# Fitting an antibody Fv to an IS5 family transposase

The binding site on this IS5 family transposase from Enterobacteriaceae poses a mixed chemical problem. Its strands display leucines and valines alongside acidic residues and histidines, with a polar loop nearby. An antibody must cover the greasy surface without leaving buried polar groups short of partners.

Target sequence: TRGEIAHLVIDSTGLKVFGEGEWKVRKHGKERRRIWRKLHLAVDSNTHEVVCADLSLNNVTDSEAFPGLIRQTHRKIRAAAADGAYDTRLCHDELSRKKISALIPPRKGAGYWPGEYADRNRAVANQRLSGSNARWK

Starting Fv: VH: QVQLKQSDAELVKPGASVKISCKASGYNSINHFMHWVKQKPEQGLDWIGYILILLGFSKYNEKFKDKVTLTADKSSSTASMHLNSLTSEDSAVYFCKRRDHDFFYWGQGTTLTVSS VL: DILMTQSHKFMSTSVGDRVSITCKASQDIARSLAWYQQKPGRSPKVLIYSASRRYTGVPDRFTGSGSGTDFTLTISNVQSEDLTDYFCQQDLSLSSTFGVGTKLELK

Computed backbone of the complex, before any changes:
């Protein structure tokens, strides 16, 4: 058994796909068209090693890619940290099912969710009480 | 032991472009990030972005996305930062840095001076 | 973005004193915080990582504490070589951010 991951950091980045060499090479009077993709990453914040990685077209949202990304590892994870793009029921449900604590700030203007989202709704309440750059949890 | 060796100081004119390199030697893991940081005289550290050397994928601080392009050559263990359309605001010391588990590595810094 | 705030840009102290430098994060970063020392003309050197773990070769007089949003670097028995710049950095997110730094000066 490999060690537990205390904090898994989730993020994405847009990518340019470079052709031949460093930048563009003009052939036959045309520039090669760059194709945007997203790289979705899960990184152990203590070791800074990439644990999971997935590539998607840029129209796949961060939260849509999240369940498949997390399923790439079977290691126990205590908490997952991500930005507000991951503040969705899909992401919180996946984390809850795997018993992973969510360190995800609520989206701007976030409302409460009915059901078993106590920790997330507490973060929304804390955000509202702050009245500005709210701290979640 | 990993050592990060950066290219020599540069003196360039406004409007030019420059390439600053960072070569890793010793043990080398390509499954880690190389970060770049800017420091103007008597000022703090600005994170520029990272490149994941294995895949050549990079992410940029929004502040620098139109100024900087990060590349990597996996075979030579060299990451490079390209700065375009230089102005005096780009004069600074630039560092590459990397963390592998409990080990922290910083390059020696590359001083860029943009002067007319 | 996670903002790192060091509220004091300058702090005055004397050799032999105890001084505490603070850093606040704009959101919970757990224990994912590093402290750096930087002398003029040199690269930053890590002193503390994971909030409280001393890096190899760092003297015992440097200690780190805190978690969540409030972090402290404490230097006991300040030495003359300690009169330089100190930066905090969060590394919970991949978009790393640094505090503006605190310069420790002779009183």
């Amino acid at each position: 058994t490999r060690g537990e991951i205390a904090h898994l950091v989730i993020d994405s980045t847009g990518l340019k796909v470079f052709g031949e060499g460093e930048w563009k090479v003009r052939k036959h009077g045309k520039e090669r068209r760059r194709i945007w993709r997203k790289l979705h990453l899960a990184v152990d914040s203590n070791t800074h090693e990439v644990v999971c990685a997935d590539l998607s077209l840029n129209n796949v949202t961060d939260s849509e890619a999240f369940p498949g990304l997390i399923r790439q590892t079977h290691r126990k994870i205590r908490a997952a940290a991500a930005d507000g793009a991951y503040d969705t029921r899909l992401c919180h449900d996946e984390l809850s099912r795997k018993k992973i604590s969510a360190l995800i700030p609520p989206r701007k203007g976030a409302g409460y969710w009915p059901g078993e989202y106590a920790d997330r709704n507490r973060a929304v309440a804390n955000q509202r009480l702050s009245g500005s750059n709210a701290r979640w949890k | 032991q990993v050592q990060l060796k950066q290219s020599d100081a540069e003196l360039v004119k406004p409007g030019a472009s420059v390439k600053i390199s960072c070569k890793a030697s010793g043990y080398n893991s390509i499954n880690h990030f190389m970060h770049w940081v800017k420091q103007k005289p008597e000022q703090g550290l600005d994170w520029i972005g990272y490149i994941l050397i294995l895949l050549g994928f990079s992410k940029y601080n929004e502040k620098f996305k139109d100024k900087v392009t990060l590349t990597a050559d996996k075979s030579s263990s060299t990451a490079s930062m390209h700065l375009n359309s230089l102005t005096s605001e780009d004069s600074a010391v630039y560092f590459c840095k990397r963390r592998d588990h409990d080990f922290f590595y910083w390059g020696q810094g590359t001083t860029l001076t943009v002067s007319s | 973005d996670i903002l790192m705030t060091q509220s004091h840009k300058f702090m005055s102290t004397s050799v032999g004193d105890r001084v505490s430098i603070t850093c606040k994060a704009s959101q919970d970063i757990a224990r994912s915080l590093a402290w750096y020392q930087q002398k003029p003309g040199r690269s930053p050197k890590v002193l503390i990582y994971s909030a409280s773990r001393r890096y190899t070769g760092v003297p015992d007089r440097f200690t780190g504490s805190g978690s969540g949003t409030d972090f402290t670097l404490t230097i006991s028995n300040v030495q003359s070589e300690d009169l330089t710049d100190y930066f905090c950095q969060q590394d919970l997110s991949l978009s790393s951010t640094f505090g503006v730094g605190t310069k420790l000066e002779l009183k």

Residues are numbered sequentially along each chain, not by an antibody scheme. All structures and effects here are computed predictions, with no experiment to confirm them. Each variant is compared with the parent, meaning the best design so far.

## The VH loops and neighboring VL positions

The first variant is VH H32Y/L55S/F57A. In the parent, VH His32 lies against target Glu49, VH Leu55 against target Leu39, and VH Phe57 against target Leu15 and Leu39. The combination is predicted to diminish binding and is dropped. It has no reliable pose, but serine and alanine plausibly leave the target's leucines poorly covered.

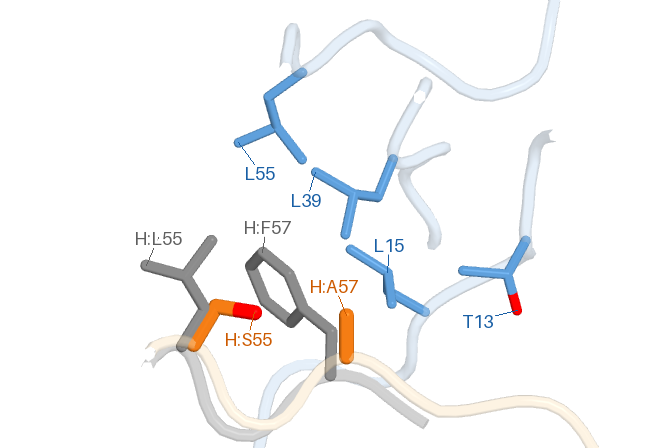
VH L55S/F57A is overlaid on the parent's pose, with old side chains gray, new ones orange, and target Thr13, Leu15, Leu39 and Leu55 blue. Each close-up shows one of several predicted models, with close polar atoms joined by dashes; some don't hold up in repeat predictions, and the text doesn't count them.

Next, VH H32Y is paired with VL D91E, replacing residues that contact target Glu49 and His48, respectively. The pair is predicted to be harmless but brings no gain, so the parent stays. VL Glu91 keeps both the charge and the His48 contact, which may explain the tolerance, while VH Tyr32 only grazes that histidine.

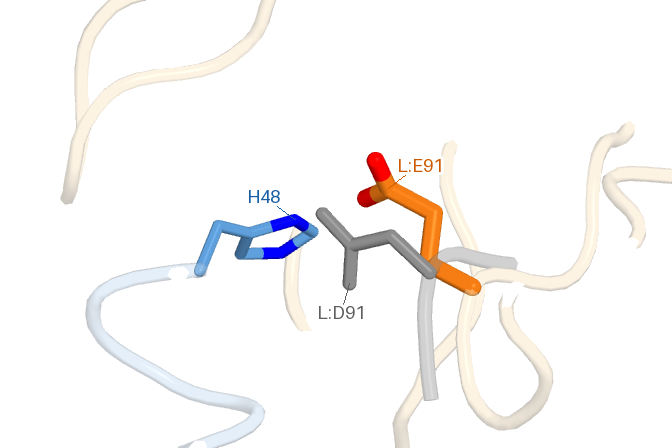
VL D91E is shown with target His48.

VH L52I/F57K with VL S50F alters three sites. VH Leu52 rests on target Val50, VH Phe57 covers target Leu15 and Leu39, and VL Ser50 brushes target Asn46. This variant underperforms badly in silico and cannot be placed with confidence. A lysine charge among leucines is a plausible cost, though the other mutations may contribute.

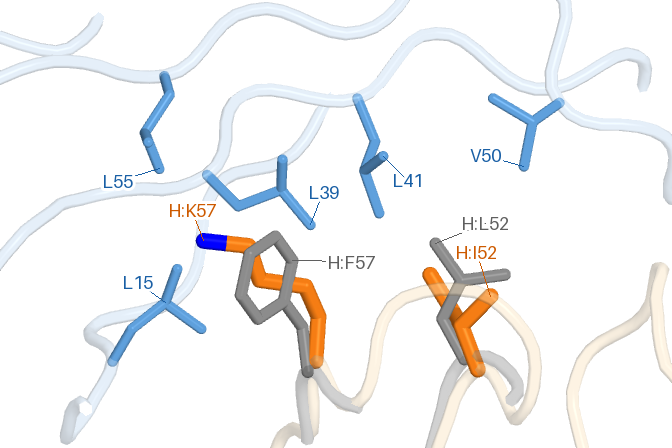
VH L52I/F57K is overlaid on the parent's pose beside target Leu15, Leu39, Leu41, Val50 and Leu55.

VH R99T replaces a CDR-H3 arginine that contacts target Asn46 and His48, hydrogen bonding to the backbone of the former and also to the latter. This single mutation is predicted to be very harmful and is discarded. No dependable pose emerges, but threonine is probably too short to reach these partners.

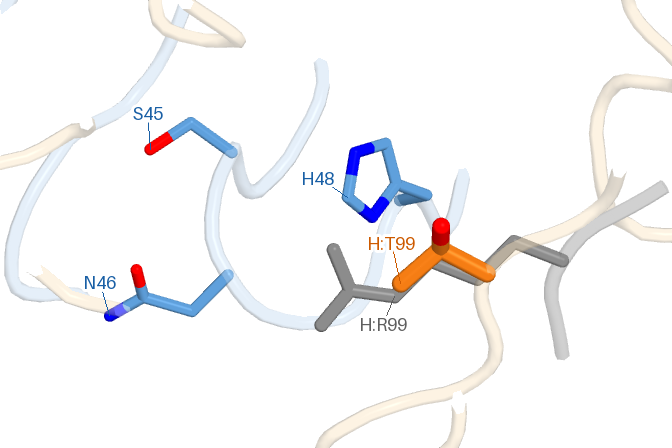
VH R99T is shown with target Ser45, Asn46 and His48.

VH N31V/F33W comes with VL L92M. VH Asn31 skims target Val50, VH Phe33 sits on target Leu41, Val43 and Val50, and VL Leu92 meets target His7, Val9 and Ala81. Together the mutations are predicted to diminish binding sharply, and the parent stands. Tryptophan may crowd the hydrophobic patch, but with an uncertain pose and three changes, the cause remains open.

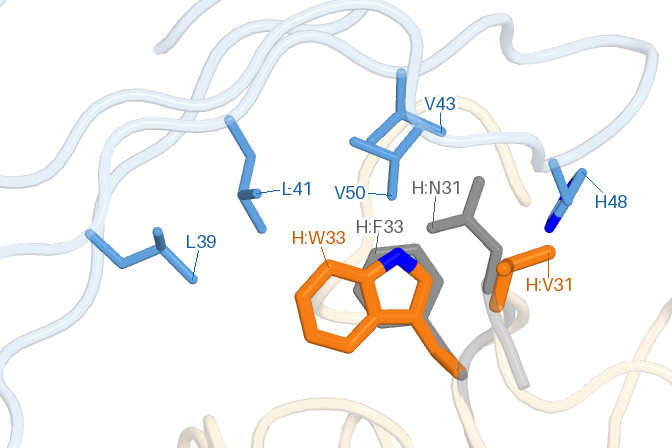
VH N31V/F33W is overlaid on the parent's pose near target Leu39, Leu41, Val43, His48 and Val50.

## Around the target's polar loop

VL S32L changes a CDR-L1 serine that makes only faint contact with target Ser45. It is predicted to boost binding and becomes the parent. VL Leu32 now lies against target His7 and Ser45, suggesting that the larger nonpolar side chain fills space that serine leaves empty.

Its neighbors adjust too. VL Leu92 gains a backbone hydrogen bond to target Ser45 while leaving target His7, VL Leu94 reaches target Val9, and VL Asp91 loses its contact with target His48.

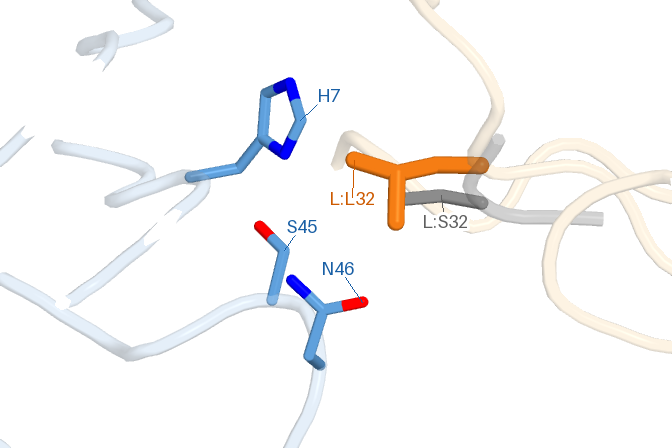
VL S32L is shown with target His7, Ser45 and Asn46.

VH D100K reverses the charge of a residue that just grazes target Thr47. The variant underperforms in silico and is set aside. Lysine makes the same marginal contact, but the pose shifts. The local contacts do not explain the loss.

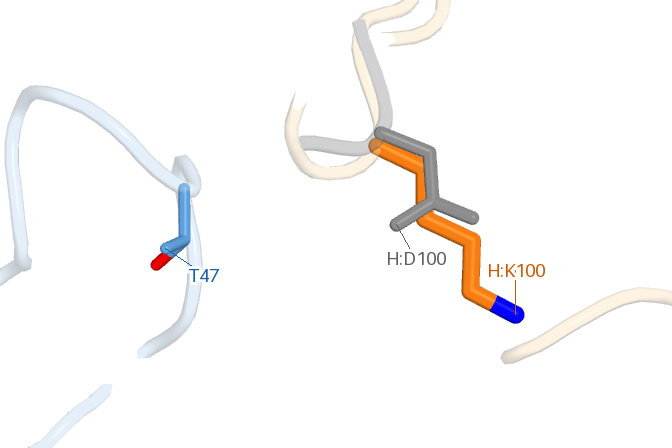
VH D100K is shown with target Thr47.

## The hydrophobic strands and CDR-H3

VH F33S/F57Y changes two rings: VH Phe33, over the patch around target Val43, and VH Phe57, against target Leu39. The pair is predicted to be very harmful and is not kept. Although the pose is unresolved, both mutations bring hydroxyl groups toward nonpolar surface, and serine also gives up bulk, so either could be costly.

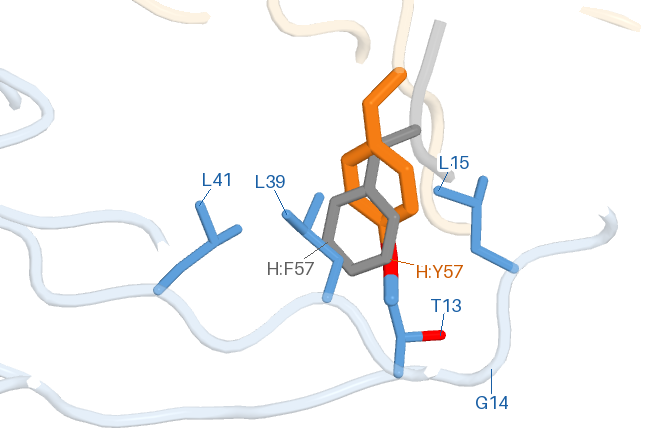
VH F57Y is shown with target Thr13, Gly14, Leu15, Leu39 and Leu41.

VH Y50Q/I51L/F57A is confined to CDR-H2. VH Tyr50 lightly touches target Leu41, VH Ile51 has no consistent target contact, and VH Phe57 meets target Leu39. In silico, the variant falls far below the parent and has no trustworthy pose. Removing two aromatic rings may strip too much cover from the strands.

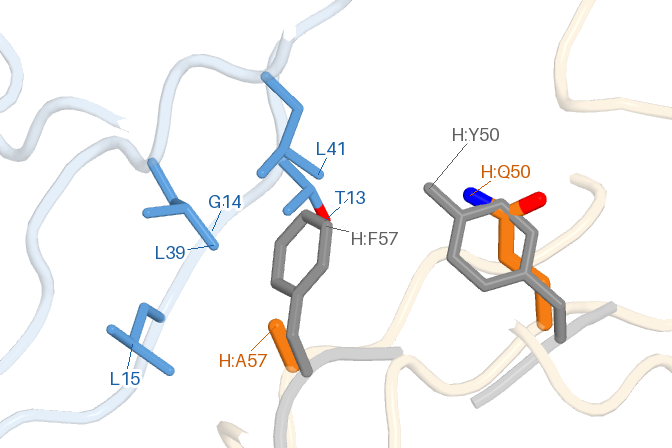
VH Y50Q/F57A is shown with target Thr13, Gly14, Leu15, Leu39 and Leu41.

VH F57L/R99K replaces the ring on target Leu39 and the arginine that bonds to the target Asn46 backbone and leans on target His48. These mutations are predicted to diminish binding greatly and are dropped. The new contacts are uncertain. Since hydrophobicity and charge are both preserved, shape or hydrogen bond geometry probably matters at one or both sites.

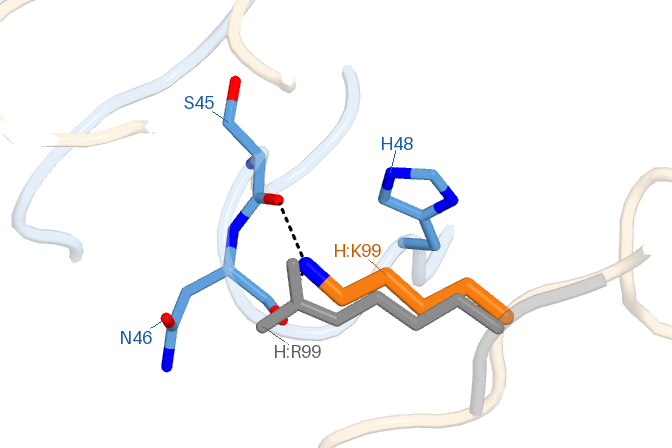
VH R99K is shown with target Ser45, Asn46 and His48.

VH L55G/R99Q changes that same arginine along with VH Leu55, which has no stable target contact in this parent. The variant underperforms severely in silico, with no settled pose, so the parent is retained. Glutamine lacks arginine's reach and charge, a likely cost given the threonine result, though glycine could also loosen CDR-H2.

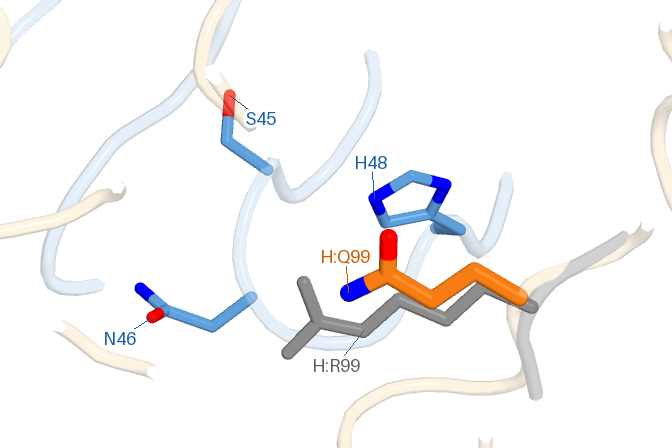
VH R99Q is overlaid on the parent's pose beside target Ser45, Asn46 and His48.

## CDR-L1, CDR-H1 and their neighbors

VH H32Y now accompanies VL D28N. In this parent, VH His32 has no persistent target contact, while VL Asp28 lies against target Leu103. The pair is predicted to be helpful, and both mutations carry forward. VH Tyr32 finds no steady partner, and VL Asn28 only brushes target Leu103. Removing a charge beside a leucine may help, but the contacts offer little explanation and neither mutation is tested alone.

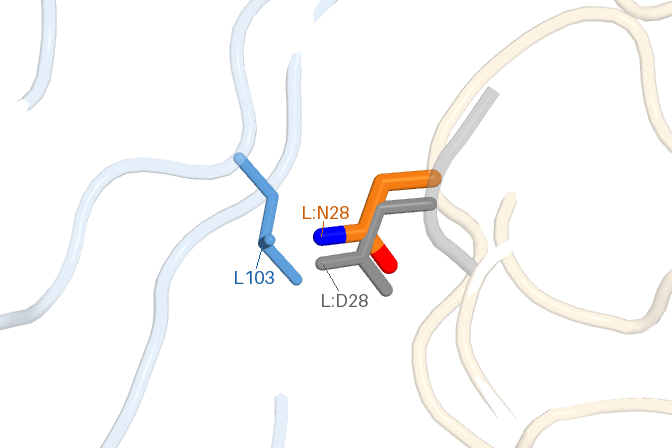
VL D28N is shown with target Leu103.

VH F33M/Y50N/I53M follows. VH Phe33 covers target Leu41, Val43 and Val50, VH Tyr50 skims target Leu41, and VH Ile53 has no regular partner on the target. The variant outperforms the parent in silico and takes its place.

Of the new residues, only VH Met33 keeps even a light contact, with target Leu41. The gains lie elsewhere: VH Tyr32 settles against target His48 and Glu49, and VH Phe57 picks up target Ser12 while leaving target Leu15. Slimmer side chains may let neighboring rings seat differently, but the credit belongs to the whole set.

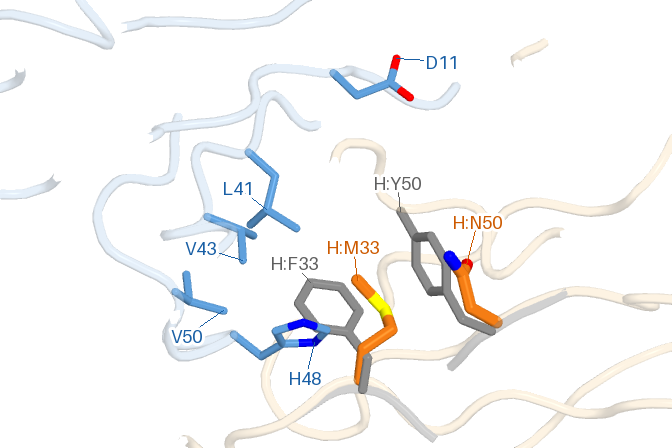
VH F33M/Y50N is shown with target Asp11, Leu41, Val43, His48 and Val50.

## Along the target strand from Val9 to Thr13

VH S58T with VL S93G replaces two serines. The VH serine hydrogen bonds through its backbone to target Thr13, and the VL serine grazes target Val9. Predicted binding is essentially unchanged, so the parent stays. VH Thr58 keeps the bond, as suits a backbone interaction, and VL Gly93 brushes target His48. Other changes may cancel out: VL Leu92, for example, regains target His7 but loses target Ala81.

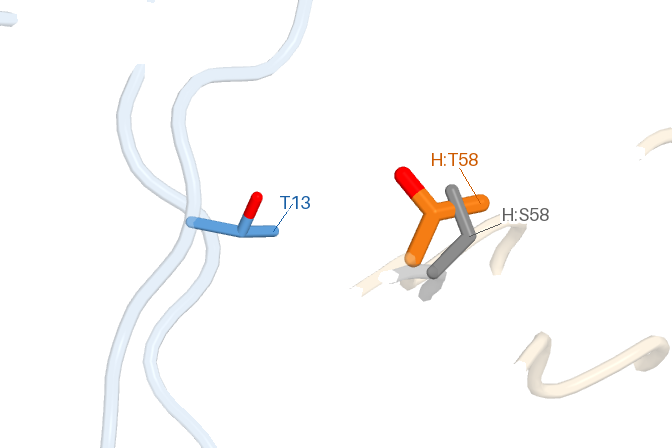
VH S58T is shown with target Thr13.

VH F57I replaces a ring that now spans target Ser12, Thr13, Leu39 and Leu41. The mutation is predicted to be very harmful and is rejected. Isoleucine contacts target Leu15 and Leu39 in a shifted pose. VH Asn31 and His35 gain hydrogen bonds, but VH Ser58 loses its bond to target Thr13, and VH Tyr32 leaves target His48 and Glu49. The flat phenyl ring seems to support an alignment that a branched side chain cannot.

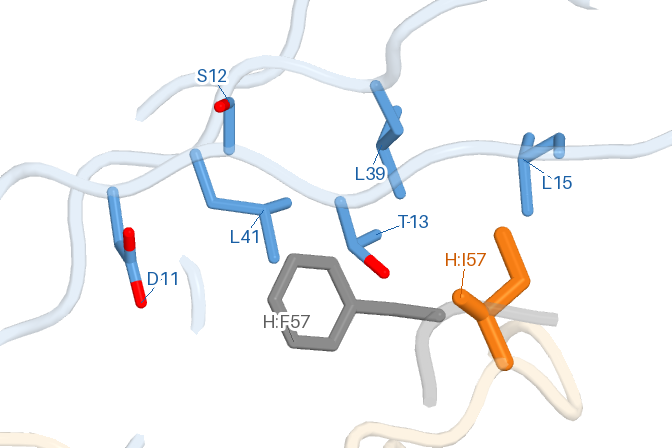
VH F57I is shown with target Asp11, Ser12, Thr13, Leu15, Leu39 and Leu41.

VH F57I with VL L94K changes the same ring plus a leucine that contacts target Val9, Asp11 and Val43. This variant underperforms by a wide margin in silico and is not kept. VL Lys94 forms salt bridges with target Asp11 and Asp83, but VH Ile57 only skims the strands, and VH Tyr32 and Leu52 lose contacts. The salt bridges apparently cannot make up for the ring, and the lysine's own effect is unknown.

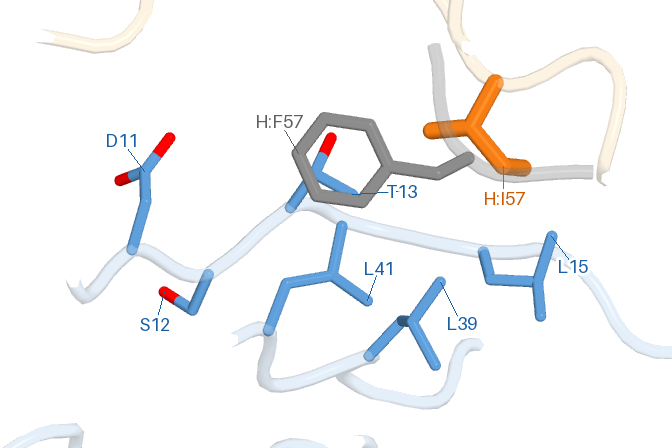
VH F57I, from the double mutant, is shown with target Asp11, Ser12, Thr13, Leu15, Leu39 and Leu41.

## The whole interface

The best design carries VH H32Y/F33M/Y50N/I53M and VL D28N/S32L. It far outperforms the starting Fv in silico, and its interface is predicted with confidence.

Final Fv: VH: QVQLKQSDAELVKPGASVKISCKASGYNSINYMMHWVKQKPEQGLDWIGNILMLLGFSKYNEKFKDKVTLTADKSSSTASMHLNSLTSEDSAVYFCKRRDHDFFYWGQGTTLTVSS VL: DILMTQSHKFMSTSVGDRVSITCKASQNIARLLAWYQQKPGRSPKVLIYSASRRYTGVPDRFTGSGSGTDFTLTISNVQSEDLTDYFCQQDLSLSSTFGVGTKLELK

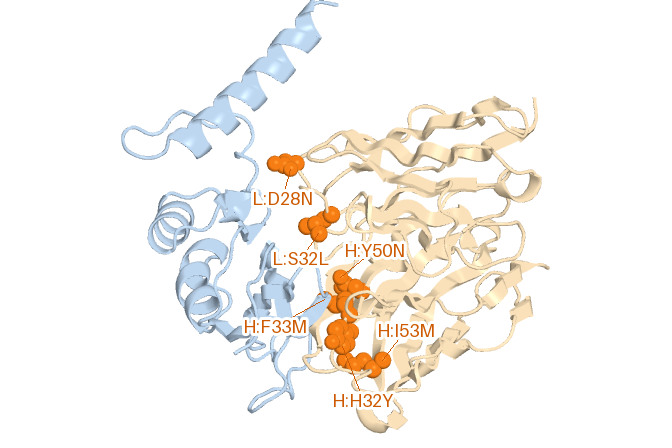
The final complex shows the target in pale blue and the Fv in pale orange, with side chains that differ from the start as orange spheres.

For this target, the predictions favor a flat, nonpolar phenylalanine at VH 57 across the strands and an arginine at VH 99 reaching the target Asn46 backbone and His48. They also favor leucine over serine at VL 32, beside target His7 and Ser45. Around these, VH Leu52 and VL Leu92 and Leu94 supply hydrophobic cover, and VH Tyr32 lies on target His48 and Glu49. VH Lys59 pairs with target Asp11, while VH Ser58 and His101 make backbone hydrogen bonds to target Thr13 and Thr47.

The predictions argue against replacing VH Phe57 or Arg99, and against lysine at VH 100. Not every ring needs keeping, however: methionine at VH 33 and asparagine at VH 50 are favored in combination with methionine at VH 53.